The target is a bacterial ABM domain-containing protein.

Target sequence: MHARATFTQVQPDKLDEAIRIYHDSIVPAAKQQRGFKNLLLLTDRTSGKCITISTWETEADLKANEDSGYYKQQLDKLAPYLSGSATRDIYEVSEAVMAMQ

Starting nanobody, numbered sequentially along the chain like the target: QVQLVESGGGLVQAGGSLRLSCVVSGSTADVLAHGWYRQAPGKQRELVAAISSSGYIAYVDSVKGRFTISKDNAKKTVYLQMNSLKPEDTADYFCNLLLFGDDFTQVWGQGTQVTVSS

Folding the sequences together gives this model.
Amino acid sequence: MHARATFTQVQPDKLDEAIRIYHDSIVPAAKQQRGFKNLLLLTDRTSGKCITISTWETEADLKANEDSGYYKQQLDKLAPYLSGSATRDIYEVSEAVMAMQ
Amino acid sequence: QVQLVESGGGLVQAGGSLRLSCVVSGSTADVLAHGWYRQAPGKQRELVAAISSSGYIAYVDSVKGRFTISKDNAKKTVYLQMNSLKPEDTADYFCNLLLFGDDFTQVWGQGTQVTVSS
Repeated sequence: MHARATFTQVQPDKLDEAIRIYHDSIVPAAKQQRGFKNLLLLTDRTSGKCITISTWETEADLKANEDSGYYKQQLDKLAPYLSGSATRDIYEVSEAVMAMQ
Repeated sequence: QVQLVESGGGLVQAGGSLRLSCVVSGSTADVLAHGWYRQAPGKQRELVAAISSSGYIAYVDSVKGRFTISKDNAKKTVYLQMNSLKPEDTADYFCNLLLFGDDFTQVWGQGTQVTVSS
């Protein structure tokens, strides 16, 4: 299992709009992608720093997702709200635990 | 290898209008967004308006209804129409590109000064 971590900066007063775009558009689209497992959106409301972590069943699924242009299309929806640097990193998921009862 | 050149700044009276232009030279294949930022003396640079490659637009609340961002893809030019200008709009205005890739690259222009007199 592999993860894509996207590190973004959003203007704090636009953060609720960005979260709404995730809920209404990005998350539904992600659920349709081959190999998609999970998505976490982490936000700091004071600074506007955001981390999006998506997990994929295989590295090949993640790579095919990027090569398809899907990731760019989702970022395009957020791009007007990005107010600083952005980075993206790919990780192997070495440990994952869901504590749901 | 992408370069940005802003123009259209100047001195204007409050209530007046200016149009800023940003000409892009080089490849635009990976452009994710065009943005206009501004920086007043002693303040941090802030995003004013942005337009994505697909046409999604955002404005900072203080300029909403007064400023309009637009683009002309044939001319590789992004515009900021600034109406009903106020003294608090006085700043250096910078064009910006956000480029999609393995790492996201920002490209900046050198800026154009806007001064709004009361």

Every structure and outcome here is a model's prediction, and no binding was measured.

## Mutant 1

With S53I, D102A and F104L, predicted binding was weaker than for the starting design. In CDR2, isoleucine kept the backbone hydrogen bond to target D76 but lost the one serine's hydroxyl had made. In CDR3, A102 gave up a salt bridge to target R88, leaving a backbone hydrogen bond. L104 still packed against target L75 and A86 and added a backbone bond to A86, which may have been too little to offset the polar losses.

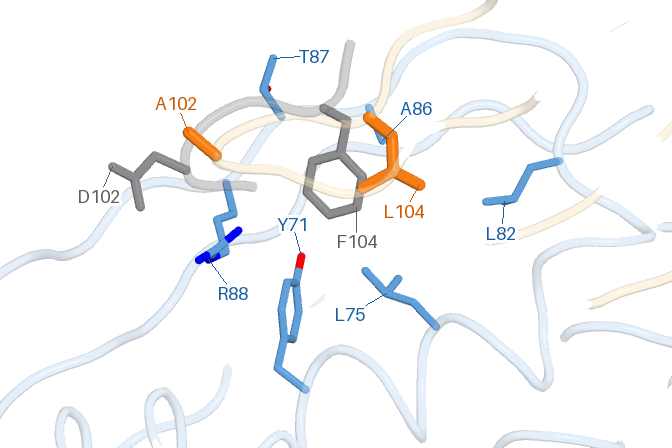
F104L and D102A near target L75, A86 and R88, with old side chains gray, new ones orange and target residues blue. Dashes in these pictures mark polar contacts in a single prediction; the text counts only contacts that most of the models share.

## Mutant 2

Combining S53I, Y56R and Q106M greatly reduced predicted binding, and the complex could not be modelled reliably. Binder Y56 had lain against target D76, K77 and P80, while Q106 only grazed the target. Arginine would replace that aromatic surface with a positive charge beside K77, a plausible liability.

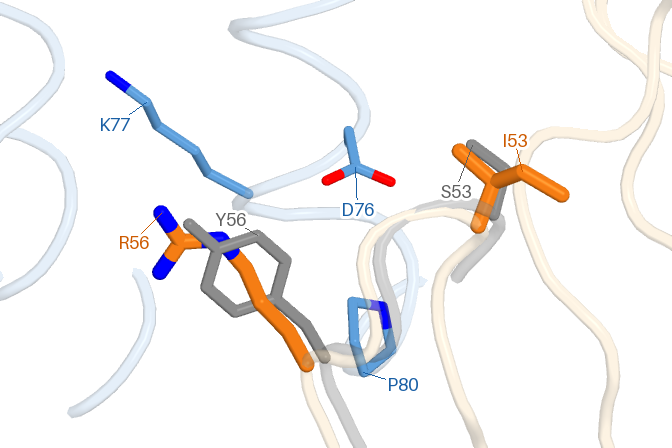
Y56R and S53I beside target D76, K77 and P80.

## Mutant 3

A29E and S54Q left predicted affinity essentially unchanged. In CDR1, position 29 bonded to target K72 through its backbone with either side chain. Q54 exchanged serine's side-chain hydrogen bond to target D76 for one to the backbone of target Q73, apparently an even trade. The starting design remained the running best.

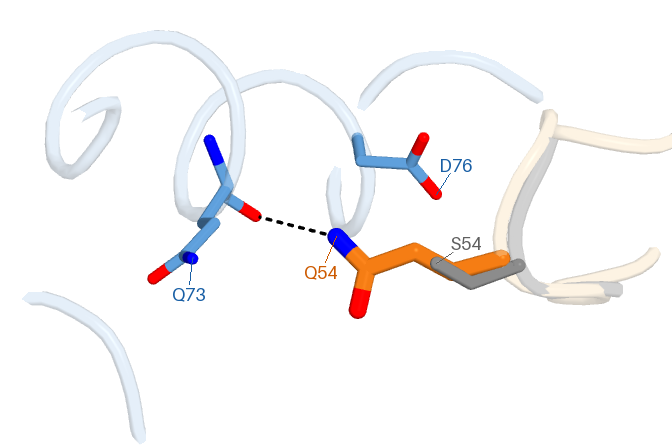
S54Q with target Q73 and D76.

## Mutant 4

Three CDR3 replacements, F100Y, F104M and Q106H, made predicted binding much stronger. Y100 preserved the ring's packing against the target helix at Y71, K72 and L75. M104 kept target L75 and A86, reached T87 and formed a backbone-to-backbone hydrogen bond with A86. H106 packed against target S83 and G84 and bonded to the G84 backbone, where glutamine had hardly made contact.

Together they seem to have seated CDR3 more closely along the target's loop and strand, though their individual shares are unknown. All three were carried forward in the new running best.

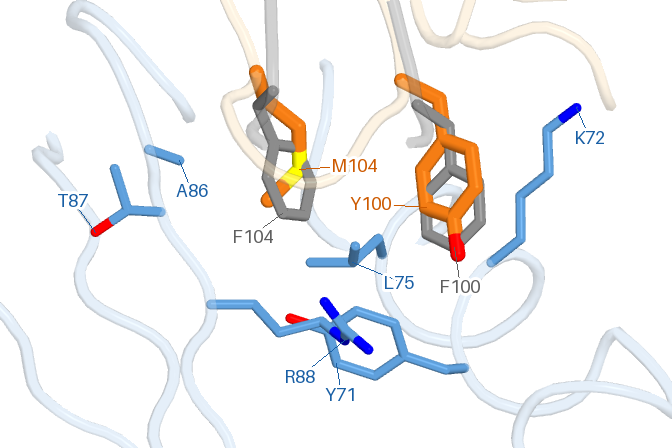
F104M and F100Y among target Y71, K72, L75, A86 and T87.

## Mutant 5

Y59W with Y100M gave far lower predicted affinity than the running best. W59 retained the backbone hydrogen bond to target K14, and M100 touched the same helix residues as tyrosine. However, binder D102 lost both its salt bridge and its backbone bond to target R88. A flexible methionine may brace CDR3 less well than a ring, although the larger W59 could also have contributed.

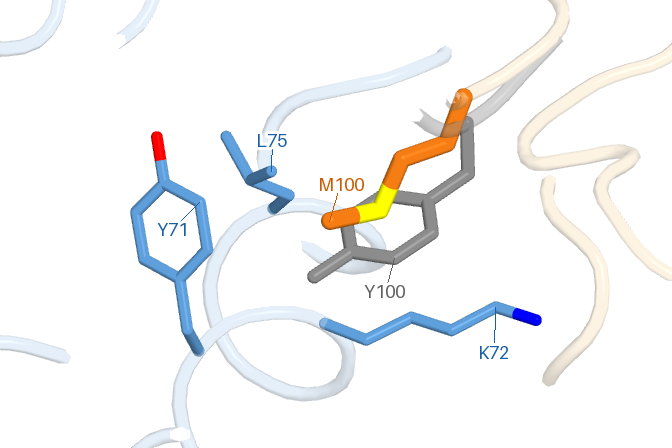
Y100M against target Y71, K72 and L75.

## Mutant 6

A50V, M104F and H106V sharply weakened predicted binding. V50 still met target P80, but nearby binder A58 lost its packing against target Y81. F104 kept methionine's packing partners without the backbone bond to target A86. V106, whose side chain cannot hydrogen-bond, lost target S83 and G84 and only brushed S85. Loosening this end of CDR3 probably mattered.

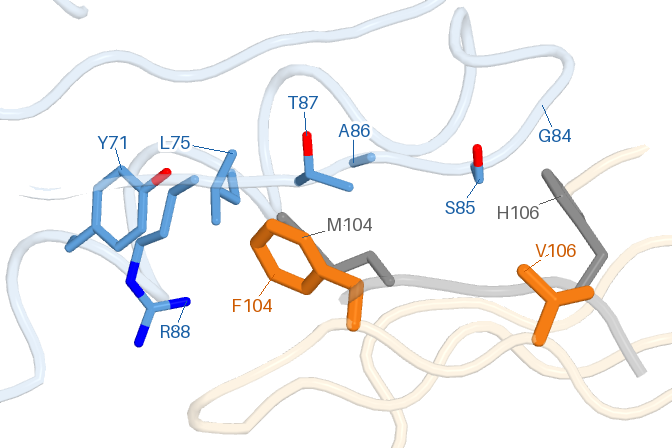
M104F and H106V near target L75, G84, S85 and A86.

## Mutant 7

Predicted binding was reduced by A29L, M104F and T105Y. L29 lost the backbone bond to target K72, and Y105 found no stable partner where threonine had skimmed target S85. F104 again lacked the backbone bond to target A86 and also lost T87, while binder D102 let go of target R88. The added bulk appeared to cost contacts without providing new ones.

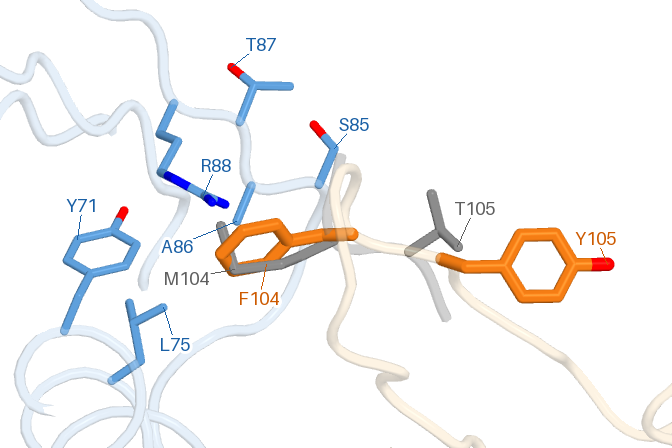
M104F and T105Y near target L75, S85, A86 and T87.

## Mutant 8

A29D, L98Y and D103T raised predicted affinity. In CDR3, leucine 98 had offered only packing, against target A79 and L82. Tyrosine kept L82 and hydrogen-bonded to the backbone of target G84 and A86, suggesting that a ring with a polar tip suits this spot. T103 packed against target T87, which aspartate had scarcely reached.

D29 kept its backbone bond to target K72, and neighbouring binder D30 gained a salt bridge to that lysine. Binder Y100 and G101 also formed hydrogen bonds to target R88. This mutant became the running best.

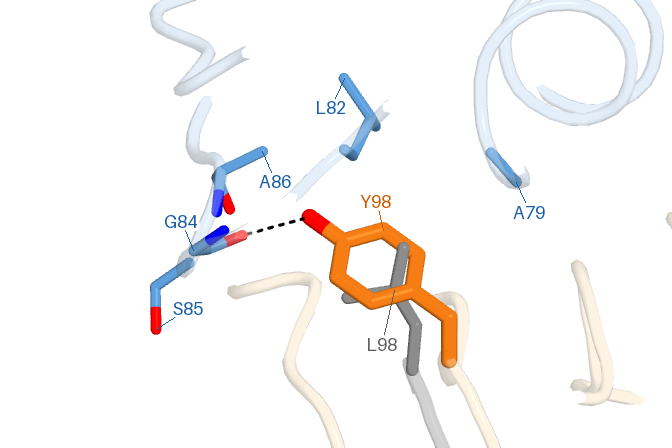
L98Y with target A79, L82, G84 and A86.

## Mutant 9

For S54A, Y98A and D102A, predicted binding was much weaker. A98 had no lasting contact, losing both the packing on target L82 and the bonds to the target backbone. A54 lost the hydroxyl's bond to target D76, and binder D29 and D30 came away from target K72. D102 was already marginal, so the other two truncations were the likelier causes.

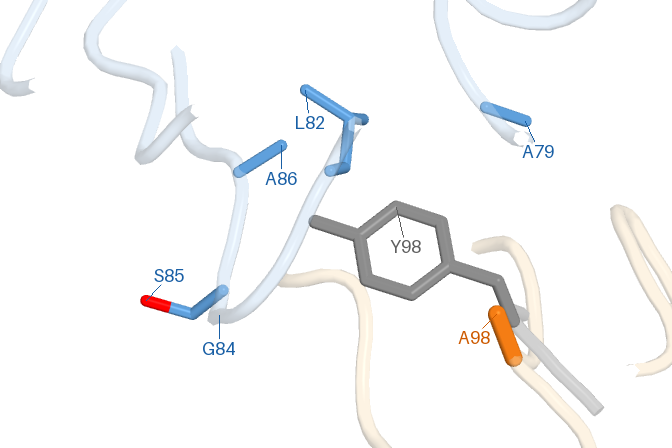
Y98A beside target L82, G84 and A86.

## Mutant 10

Y98L, T103N and M104W lowered predicted affinity substantially. L98 kept target L82 but could not make tyrosine's hydrogen bonds, and N103 still packed on target T87. W104 retained the backbone bond to target A86 and spread to T6, T8, Y71 and L82. Meanwhile, binder Y100 and G101 lost their bonds to target R88. The large indole may have shifted CDR3, and its wider contact did not make up for the losses.

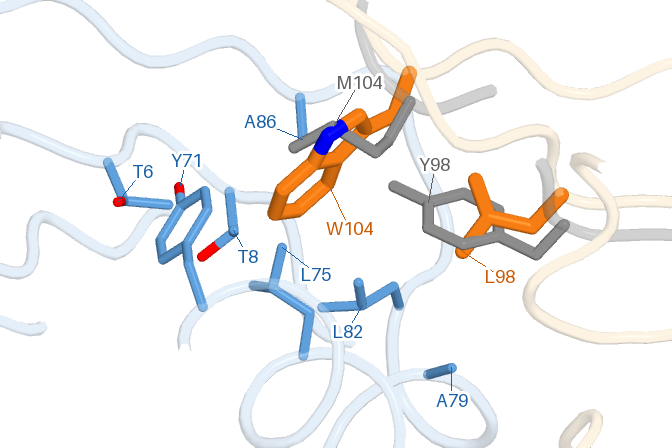
M104W and Y98L among target T6, T8, Y71, L75, L82 and A86.

## Mutant 11

After S52N, G101T and D102E, predicted binding was greatly reduced and no dependable pose emerged. Binder S52 had sat against target D76 and P80, hydrogen-bonding to D76, and G101 had bonded to target R88 through its backbone. Asparagine might crowd the first site, and threonine might restrict a turn that glycine allows. D102 had been peripheral.

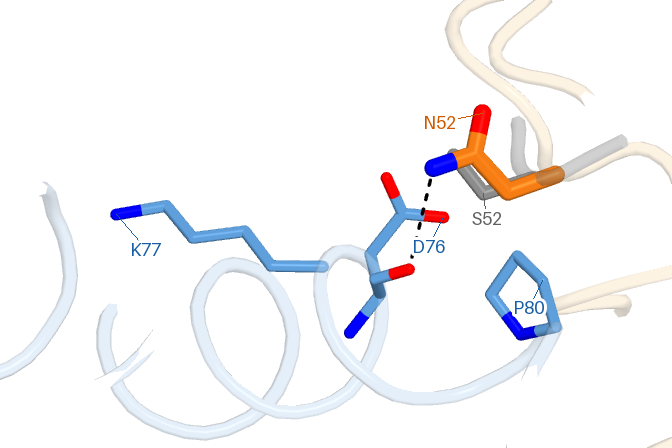
S52N next to target D76, K77 and P80.

## Mutant 12

The mutant carrying D30Q, Y98L and H106Y had lower predicted affinity. Neutral Q30 lost the salt bridge to target K72, and L98 made only glancing contact with target A79 and L82. Y106 bonded to the L82 backbone and packed on target G84, and binder D102 regained its salt bridge to target R88. These gains apparently fell short of what D30 and Y98 had supplied.

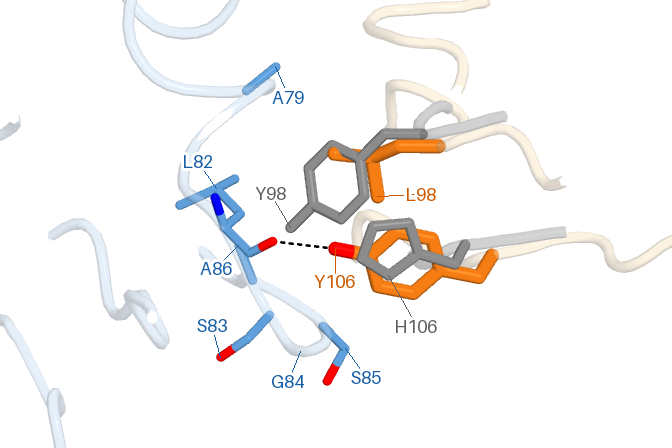
H106Y and Y98L along target L82, S83, G84 and A86.

## Mutant 13

D29I, L32W and Y100V produced far weaker predicted binding, with the binder's placement uncertain. All three positions had faced one target helix: D29 at K72, L32 at K72 and D76, and Y100 at Y71, K72 and L75. Tryptophan may have been too large there, or valine too short to replace the ring.

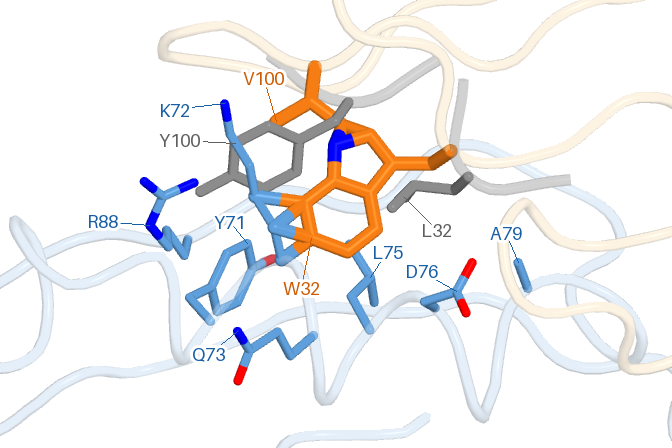
L32W and Y100V facing target Y71, K72, L75 and D76.

## Mutant 14

Predicted affinity fell with the CDR2 replacements I51G, S54T and Y56F. T54 kept a side-chain hydrogen bond to target D76 but lost the backbone one, and F56 packed on target K77 as tyrosine had. These modest changes do not clearly explain the result. Binder I51 was only lightly in touch with target P80, but glycine there may have removed internal support for CDR2.

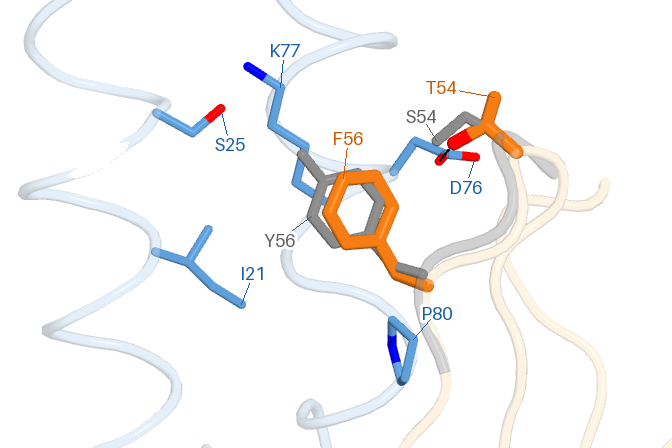
Y56F and S54T near target D76, K77 and P80.

## Mutant 15

S53E and T103V improved predicted binding. V103 packed on target T87 as threonine had, and binder T105 gained packing against target S85. Valine keeps threonine's branched shape without the hydroxyl, which may favor lying along the strand. E53 lost the backbone bond to target D76 and was left at the fringe, so its contacts offer no explanation for the gain. Both replacements passed into the new running best.

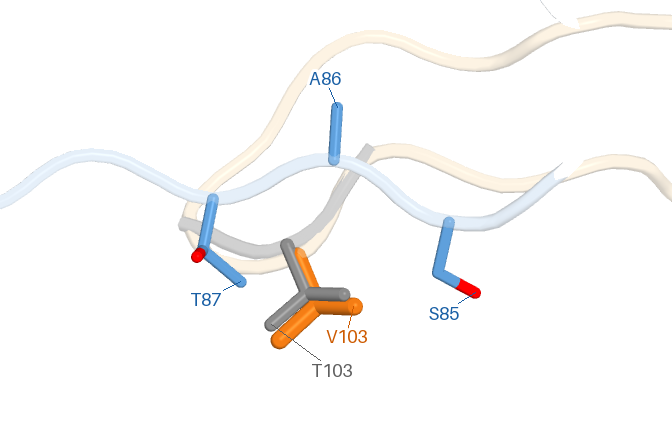
T103V alongside target S85, A86 and T87.

## Mutant 16

With A50P, E53W and I57L in CDR2, predicted affinity was much lower and the model found no reliable binding mode. Binder A50 had packed on target P80, and the I57 backbone had bonded to target Y81. Proline could distort the strand supporting both contacts, though a bulky tryptophan near target D76 might also have interfered.

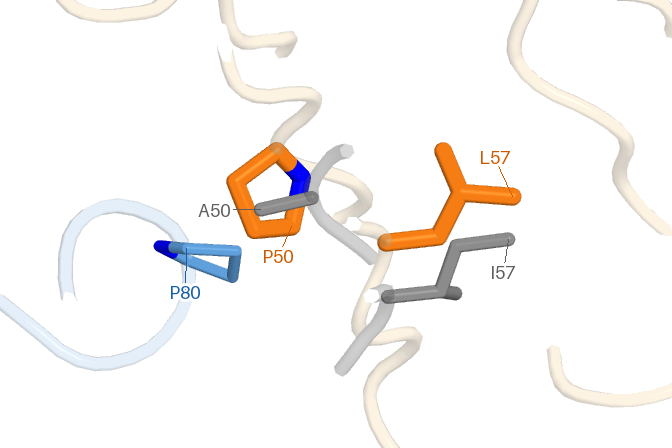
A50P and I57L near target P80.

## Mutant 17

D30L, Y100R and T105S weakened predicted binding considerably. R100 lost target Y71 and L75 and touched only K72, itself positively charged. S105 lost threonine's hydrogen bond and packing at target S85. L30 made no stable contact where aspartate had by now been marginal, and binder D29 and L32 also lost their hold on the helix. Removing the ring may have loosened CDR1 and CDR3 together.

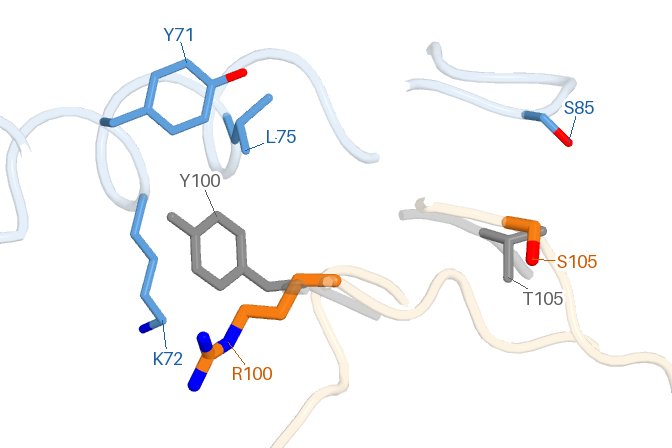
Y100R and T105S with target Y71, K72, L75 and S85.

## Mutant 18

Y100Q and V103S caused a large drop in predicted affinity, leaving no trustworthy model of the complex. Binder Y100 had covered target Y71, K72 and L75, and V103 had rested on target T87. Smaller, polar side chains would probably bury less of both surfaces.

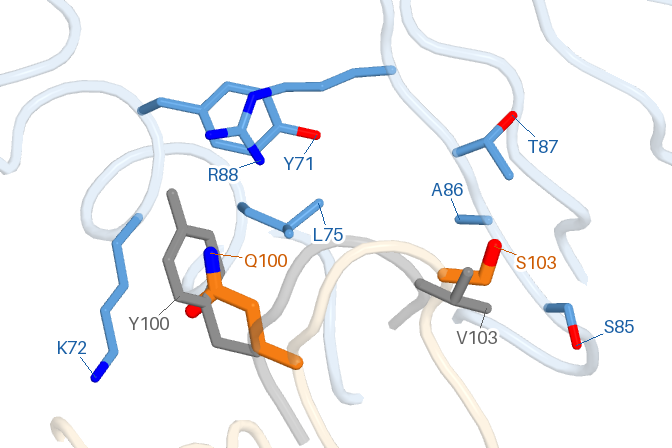
Y100Q and V103S near target Y71, K72, L75 and T87.

## Mutant 19

L32R and Y98Q left predicted binding far weaker, again without a reliable pose. Arginine would put a positive charge where binder L32 had packed against target K72 and D76. Glutamine can hydrogen-bond, but probably could not reproduce the way Y98 both packed on target L82 and reached the backbone of G84 and A86.

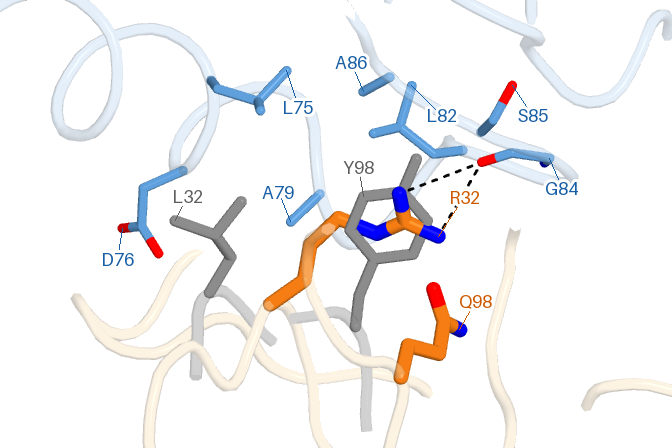
L32R and Y98Q near target D76, L82, G84 and A86.

## What the predictions favor

Mutant 15 was the best overall, with a confidently modelled interface and much stronger predicted binding than the start. It carried A29D, S53E, L98Y, F100Y, D103V, F104M and Q106H.

Final sequence: QVQLVESGGGLVQAGGSLRLSCVVSGSTDDVLAHGWYRQAPGKQRELVAAISESGYIAYVDSVKGRFTISKDNAKKTVYLQMNSLKPEDTADYFCNLYLYGDVMTHVWGQGTQVTVSS

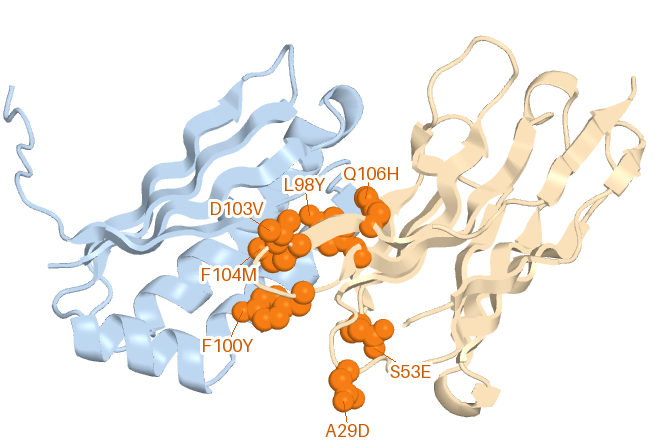
The whole final complex, with the target pale blue, the binder pale orange and side chains differing from the start as orange spheres.

No replacement was tested alone, so these preferences are inferred from combinations. The predictions favored a CDR3 spanning the target's helix, loop and strand. Binder position 100 did best with an aromatic ring against target Y71, K72 and L75, and position 98 with a tyrosine that packed on L82 and bonded to the backbone of G84 and A86. Methionine suited position 104, between target L75 and the strand. Binder V103, T105 and H106 completed this edge at target T87, S85 and S83.

Outside CDR3, the favored designs kept binder L32 against the helix, small residues at 50, 52 and 54 around target D76 and P80, Y56 on target K77, and framework D61 paired with target K14. Binder position 29 accepted alanine or an acidic residue.

The predictions argued against nonaromatic residues at binder position 100, giving up Y98, and large rings at 104. Mutants with bulky hydrophobic residues at 29 or 53, or arginine at 32, 56 or 100 near the target's helix lysines, also had weaker predicted binding.